Mutational analysis of a minibinder against a hemerythrin-like protein

The target was a hemerythrin-like domain-containing protein from the fungal group leotiomyceta. Its site was mostly helical, with aliphatic and aromatic side chains beside a few charged ones.

Target sequence: MAPATGTTSGPWADGPWPLIETPSKTQDISKHEALYIANEMAFAHNAMLRGLNALYLQAEQITESQDIADYLVFLRSWAGWVSHHHTLEEEQMFPQFEGVMKKPNFLEGNVNEHHAFQPILKQLLAYGTDTKPIEYNASTVCSLIEQMAPSFREHLANEITSLMSMEPYDGPALLKVYKDCEAEAGKQDKNVIPPMVLGLRDITFEGGNQWPAMPPFSTHFVHYLFARKHAGAWRFLPSDTWGNPRPLAFGKP

Starting binder sequence: MFALLQVKNIDELDEFKDLFKKFVKNVPKNPEMSKRLSGPELKKFTEEFYKFADEQLEELKKEQ

Predicted starting complex, target first:
Amino acid sequence: MAPATGTTSGPWADGPWPLIETPSKTQDISKHEALYIANEMAFAHNAMLRGLNALYLQAEQITESQDIADYLVFLRSWAGWVSHHHTLEEEQMFPQFEGVMKKPNFLEGNVNEHHAFQPILKQLLAYGTDTKPIEYNASTVCSLIEQMAPSFREHLANEITSLMSMEPYDGPALLKVYKDCEAEAGKQDKNVIPPMVLGLRDITFEGGNQWPAMPPFSTHFVHYLFARKHAGAWRFLPSDTWGNPRPLAFGKP
Amino acid sequence: MFALLQVKNIDELDEFKDLFKKFVKNVPKNPEMSKRLSGPELKKFTEEFYKFADEQLEELKKEQ
């Protein structure tokens, strides 16, 4: 029967908070660098949502002390990554975009949207950092995620529209700003960010994609070297290092 | 290029180069890795890595 389905074993990190349709599904993003930037950000935002979904769906299914400790590493790694992403936007990327466009406050609405979830994201980061496994309470984590997720998803989607609206402006200069910020983000802890982000992506999304752009051999380097330090945490990831989606290891039936 | 693998300073770059050298030496010793990274593919990846490392060094010199 059916394949009622979704008949593949699950659960999958595509919900409960749905992924965002990328600009490339409906538009030629090669027409302007702002469309390219928006598209890259949509894929990064979907990796964040897959992480949020994975954390949410697995929180109640862990009972062993080591599994809880590994889950907390994933939680703080995800929350730290998302926090760094938004700090970089506020302190570097958005002000420099606005400088290129000569429109101070063009992205003020997007910065204001950060305030709706940042305090809760901060609590999630602190929980993942300070909580001992014996103190772990899944209901606390699920409640925090439920409180932040609607405004978080709405913000992640609204930002894509805002970035696309930069199309009337200097594309090469906007791309330079984006690439400088991408390089800055790439300086984060190599034992944490590369193994996690590569395992948060879904290379089958929208019929297939190549995000993030990197040499194919570098995924072996990340998998066999940098993923080792926190290998237990990466068991919670919704994909393998190569981006192939998989059922959540600790998911609810 | 290697957007997720940027370095902060020259000490980190030197450590990264040392880790890469150890990785390359271990590929022939690991059957699973050898399957995925043939001799020509490993050579090409090595060349790409050292090009990336040179670019990182030049960027770090400008920040001094």

The 64-residue binder comprised an N-terminal loop and three helices; residues numbered above 64 belong to the target. All structures and changes in binding came from computation, not experiment. Each round mutated the parent sequence, meaning the best design up to that point.

Round 1. Q6A was predicted to bind worse. In the N-terminal loop, Gln6 had rested against target Ala183, Gly186 and Lys187. Alanine kept a backbone hydrogen bond to Lys190 but lost that packing and a backbone bond to Gly186, suggesting that glutamine helped seat the loop.

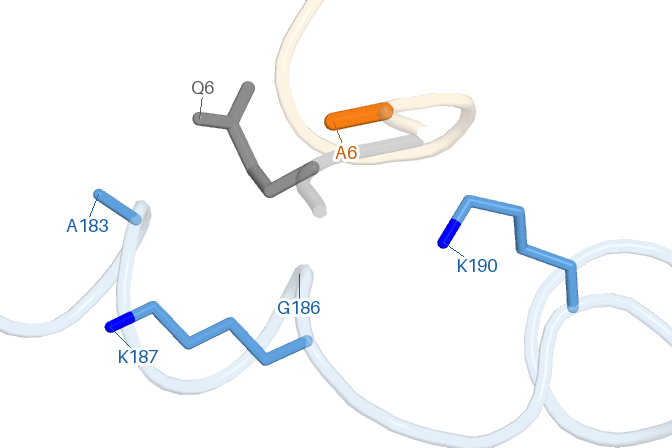
Q6A beside target Ala183, Gly186, Lys187 and Lys190, with the old side chain gray, the new one orange and target residues blue. Only one of the repeated predictions is pictured each time, with dashes for its possible hydrogen bonds; the text goes by what most predictions agree on, which may be fewer bonds.

Round 2. L5F/V7I/D14L/L19D gave worse predicted binding, with a shifted pose. Phe5 lacked the leucine's contacts with target Pro194 and Val222, while Asp19 in helix 1 left Leu225 and Phe226, a nonpolar patch probably ill suited to a carboxylate. Ile7 and Leu14 made no lasting contact.

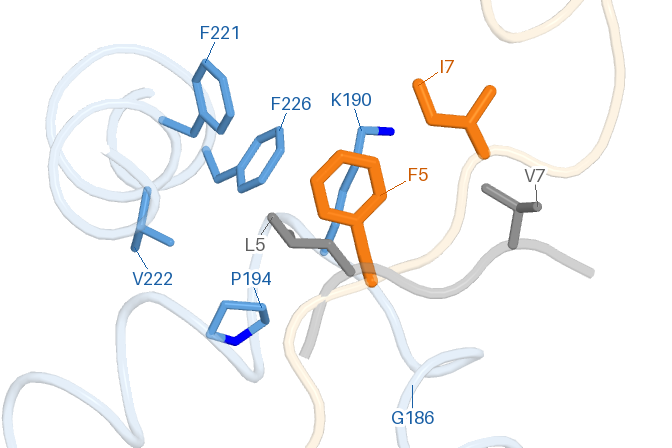
L5F and V7I, with target Lys190, Pro194, Val222 and Phe226.

Round 3. A3G/F45M was predicted to bind better and became the parent sequence. Gly3 exchanged packing against target Glu182 for a backbone hydrogen bond with Gly186, perhaps through glycine's greater flexibility. In helix 3, Met45 kept Phe217 and traded Ser218 and Phe221 for His220. Either mutation could have supplied the gain.

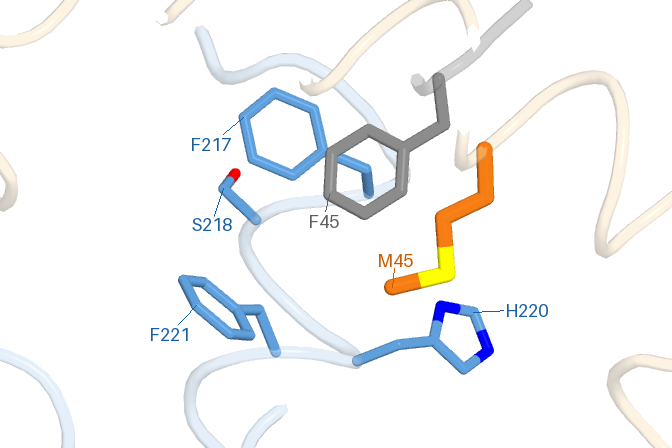
F45M among target Phe217, Ser218, His220 and Phe221.

Round 4. With L4F/L19F, predicted binding worsened. Leu4 had reached target Pro194, Val197, Leu198 and Met214, whereas Phe4 retained only Pro194, as though the ring fitted poorly. Phe19 moved from Phe226 to Phe221, Tyr224 and Leu225, and the binder's Gly3 lost its hydrogen bond.

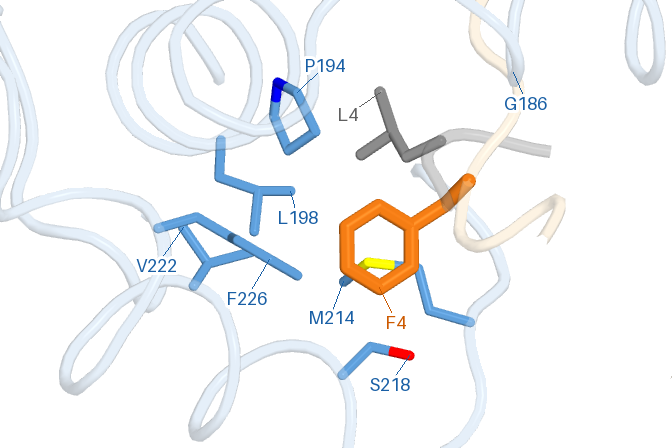
L4F near target Pro194, Leu198 and Met214.

Round 5. K44E/F52W was predicted to bind about as well as the parent sequence, which was retained. Neither residue at position 44 engaged the target steadily, and Trp52 lay against Phe217 as phenylalanine had.

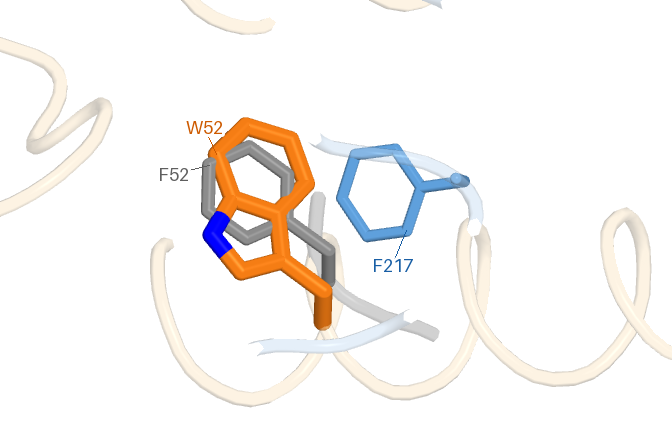
F52W next to target Phe217.

Round 6. Predicted binding was better with F2G/L19M, and both mutations were carried forward. Leu19 had contacted only target Phe226, but the longer, flexible methionine also reached Phe221 and Leu225. Position 2 had no stable contact before or after, so Met19 offered the likelier explanation, although it was not tested alone.

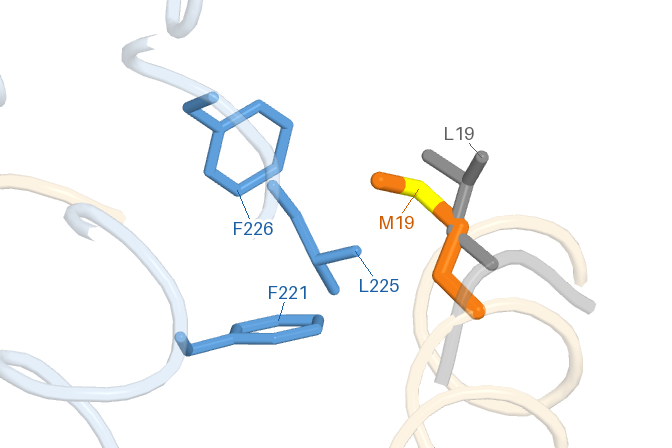
L19M with target Phe221, Leu225 and Phe226.

Round 7. V7P was predicted to bind far worse. Both valine and proline merely grazed target Lys187. The binder's Gln6 lost its packing against that lysine and Arg36 gained Tyr224, changes that did not explain so large an effect.

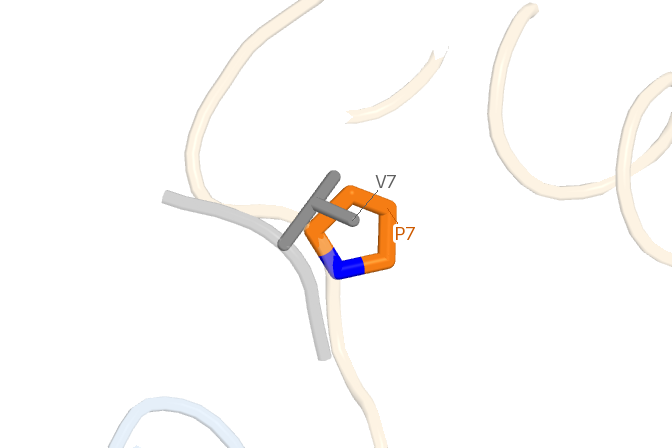
V7P, with no target residue near enough to be drawn.

Round 8. For E12V/M19R, predicted binding was far worse. The binder could not be placed reliably, so its new contacts were unknown. Removing the Glu12 salt bridge to target Lys190 and introducing a charge where Met19 had met hydrophobic residues were both plausible causes.

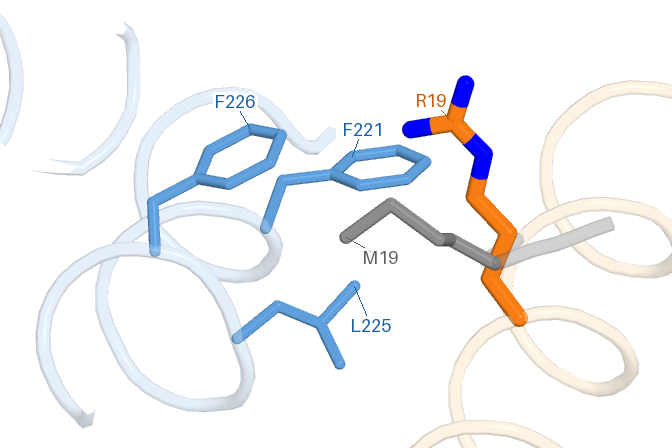
M19R and target Phe221, Leu225 and Phe226.

Round 9. The R36V variant was predicted to bind worse. Arg36 in helix 2 had lain against target Trp242, apparently beyond the reach of valine, which only brushed His220 and Tyr224. The binder's Glu32 also lost its hydrogen bond to Tyr224.

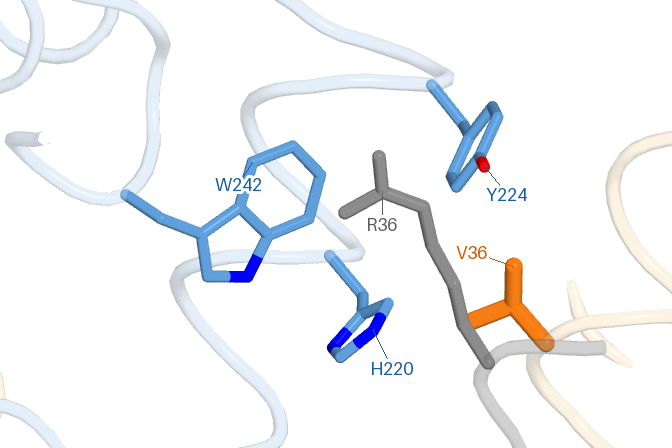
R36V near target His220, Tyr224 and Trp242.

Round 10. Q6A/D11E/P40K/F52W led to worse predicted binding. Ala6 preserved both backbone hydrogen bonds but again gave up target Ala183 and Lys187, consistent with round 1. Trp52 added Pro215 to its Phe217 contact, while positions 11 and 40 stayed out of the interface.

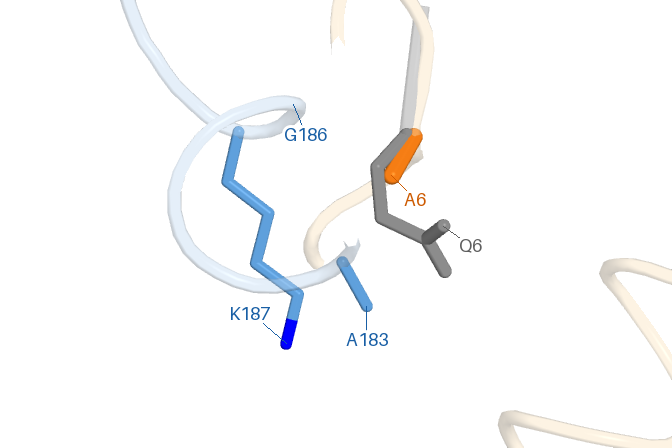
Q6A with target Ala183, Gly186 and Lys187.

Round 11. Q6S/M19L/E32D/M45F was predicted to bind far worse, and the pose moved. Ser6 hydrogen-bonded to the backbone of target Ala183 but no longer packed against it or Lys187, and Leu19 lost Leu225. Asp32 maintained the bond to Tyr224, and Phe45 added Pro216. Reduced packing at positions 6 and 19 may have contributed.

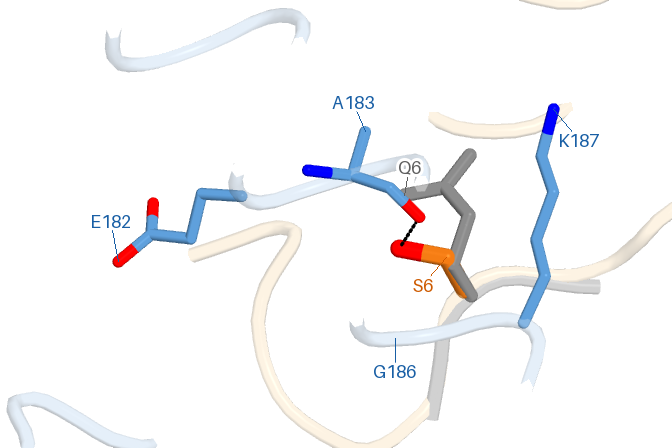
Q6S beside target Glu182, Ala183, Gly186 and Lys187.

Round 12. V7P/F16M/F20Y/E48S was predicted to bind better and was adopted whole. Ser48 stayed against target Pro216 and added a hydrogen bond to the Phe217 backbone, a suitable role for a small hydroxyl side chain. Tyr20 kept Phe221, Met16 relinquished Lys190 and Phe226, and the binder's Met1 gained Leu88, Tyr178 and Cys181. No single mutation could be credited. Pro7, unfavorable alone, remained at the interface's edge, so its effect probably depended on context.

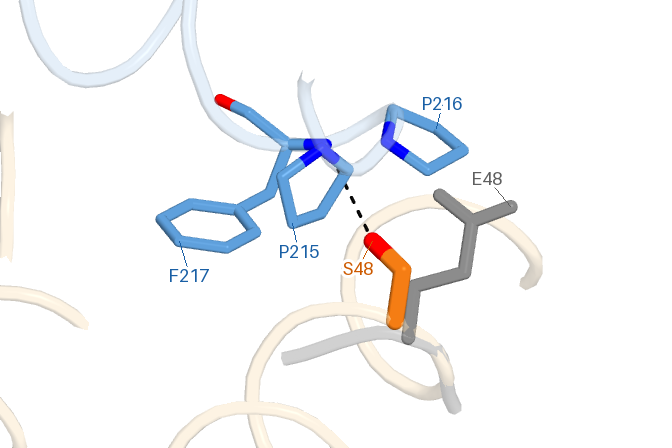
E48S with target Pro215, Pro216 and Phe217.

Round 13. K8W/M33I made predicted binding far worse. Trp8 remained against target Lys187 and added a hydrogen bond to its backbone, while Ile33 kept Tyr224. These local contacts did not account for the decline, though the binder's Met1 lost its newly acquired packing.

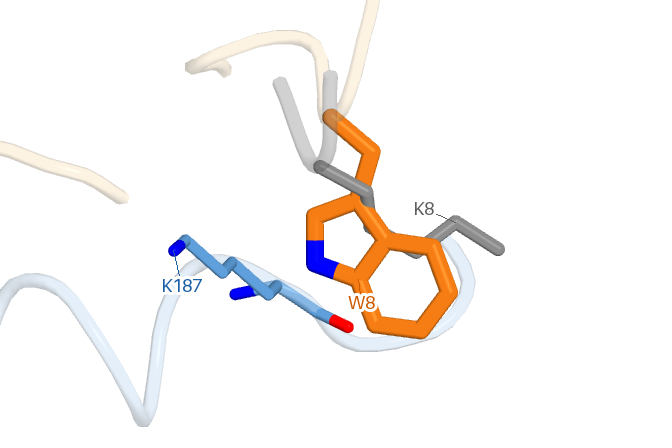
K8W next to target Lys187.

Round 14. L37I was predicted to bind better and entered the parent sequence. Both isomers contacted target His220 from the loop between helices 2 and 3. Branching nearer the backbone may have steadied that loop, but the contacts revealed no cause.

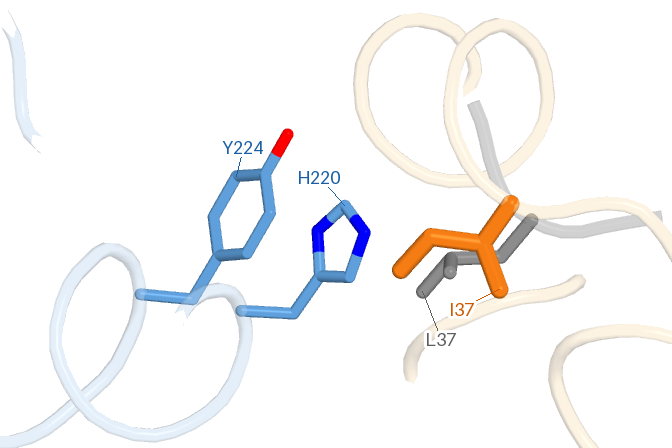
L37I near target His220 and Tyr224.

Round 15. With I37N/F49G, the design was predicted to bind far worse. Polar Asn37 only skimmed target His220 and Tyr224, and Gly49 lacked the ring that had rested on Phe217 and Phe221. Lost hydrophobic packing was a likely cause, and glycine may also have weakened helix 3.

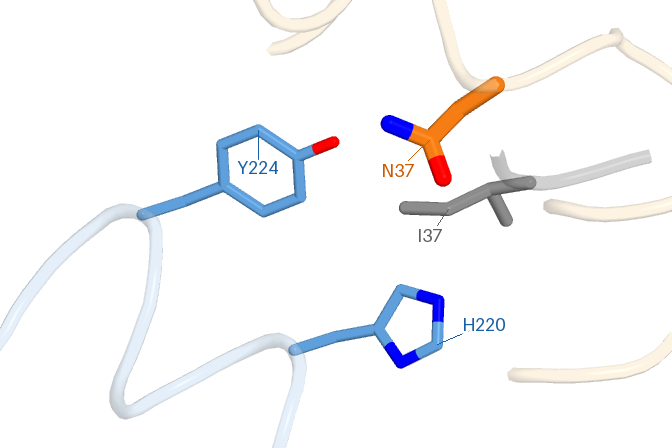
I37N near target His220 and Tyr224.

Round 16. G2L/L4M/P7E/M45S gave far worse predicted binding, and no dependable model of the complex emerged. Leu4 had covered target Pro194, Val197 and Leu198, and Met45 had covered Phe217 and His220. Disturbing either patch could have mattered, as could altering the loop's glycine and proline.

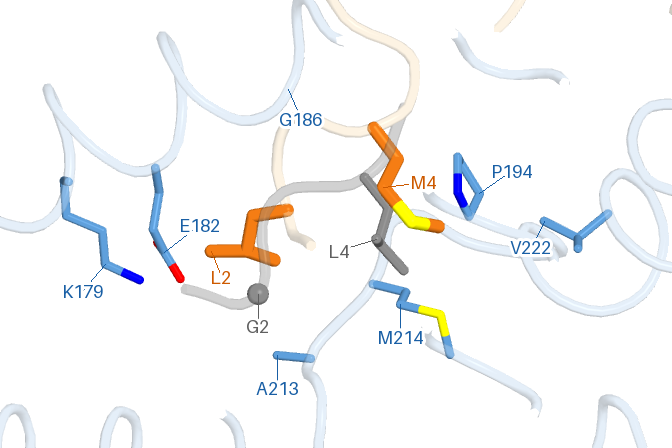
L4M and G2L, with target Glu182, Pro194, Met214 and Val222.

Round 17. M45F left predicted binding essentially unchanged, and Met45 was kept. Phenylalanine preserved the contacts with target Phe217 and His220 and added Pro216, suggesting that either large nonpolar residue sufficed here.

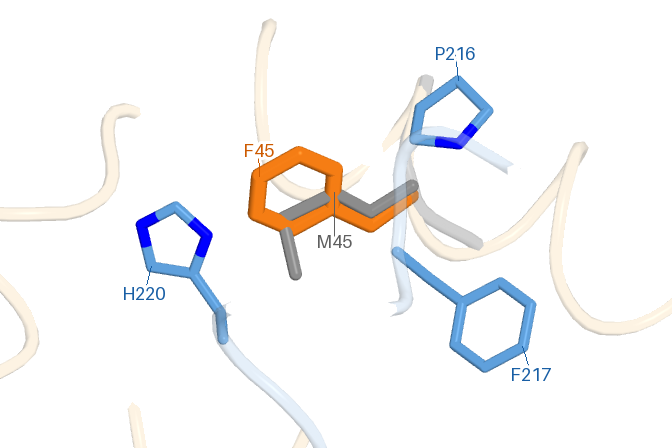
M45F among target Pro216, Phe217 and His220.

The best design came from round 14 and was predicted to bind far better than the starting binder, with a confidently modelled interface. It carried F2G/A3G/V7P/F16M/L19M/F20Y/L37I/F45M/E48S.

Final binder sequence: MGGLLQPKNIDELDEMKDMYKKFVKNVPKNPEMSKRISGPELKKMTESFYKFADEQLEELKKEQ

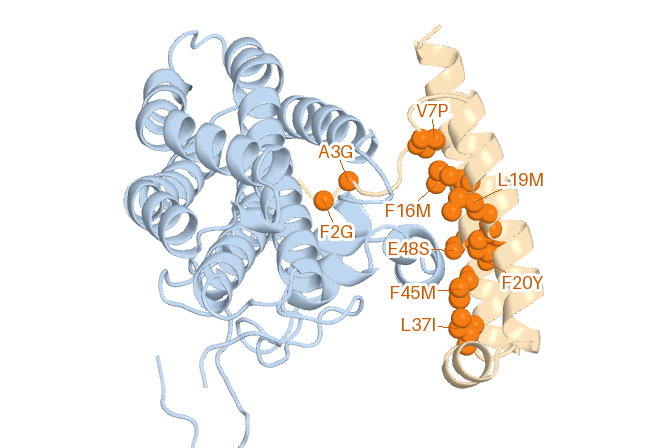
The final complex, with the target pale blue, the binder pale orange and side chains that differ from the start as orange spheres.

Overall, the predictions favored broad hydrophobic packing bordered by polar contacts. In the binder's N-terminal loop, this meant leucines at positions 4 and 5 around target Pro194, a backbone bond from Gly3 to Gly186, and glutamine at position 6. Further along, they favored Met19 against target Phe221, Leu225 and Phe226, Ile37 against His220, and methionine or phenylalanine at position 45, with aromatic residues at 49 and 52, around Phe217. At the margins, the preferred design paired binder Glu12 and Glu63 with target Lys190 and Lys187, respectively, Glu32 with Tyr224, Arg36 with Trp242, and Ser48 with the Phe217 backbone.

Single mutations argued against shortening Gln6 or Arg36 and against introducing Pro7 alone. Less directly, combined mutations argued against a charge at position 19, phenylalanine at 4 or 5, and small or polar replacements at 37, 45 and 49.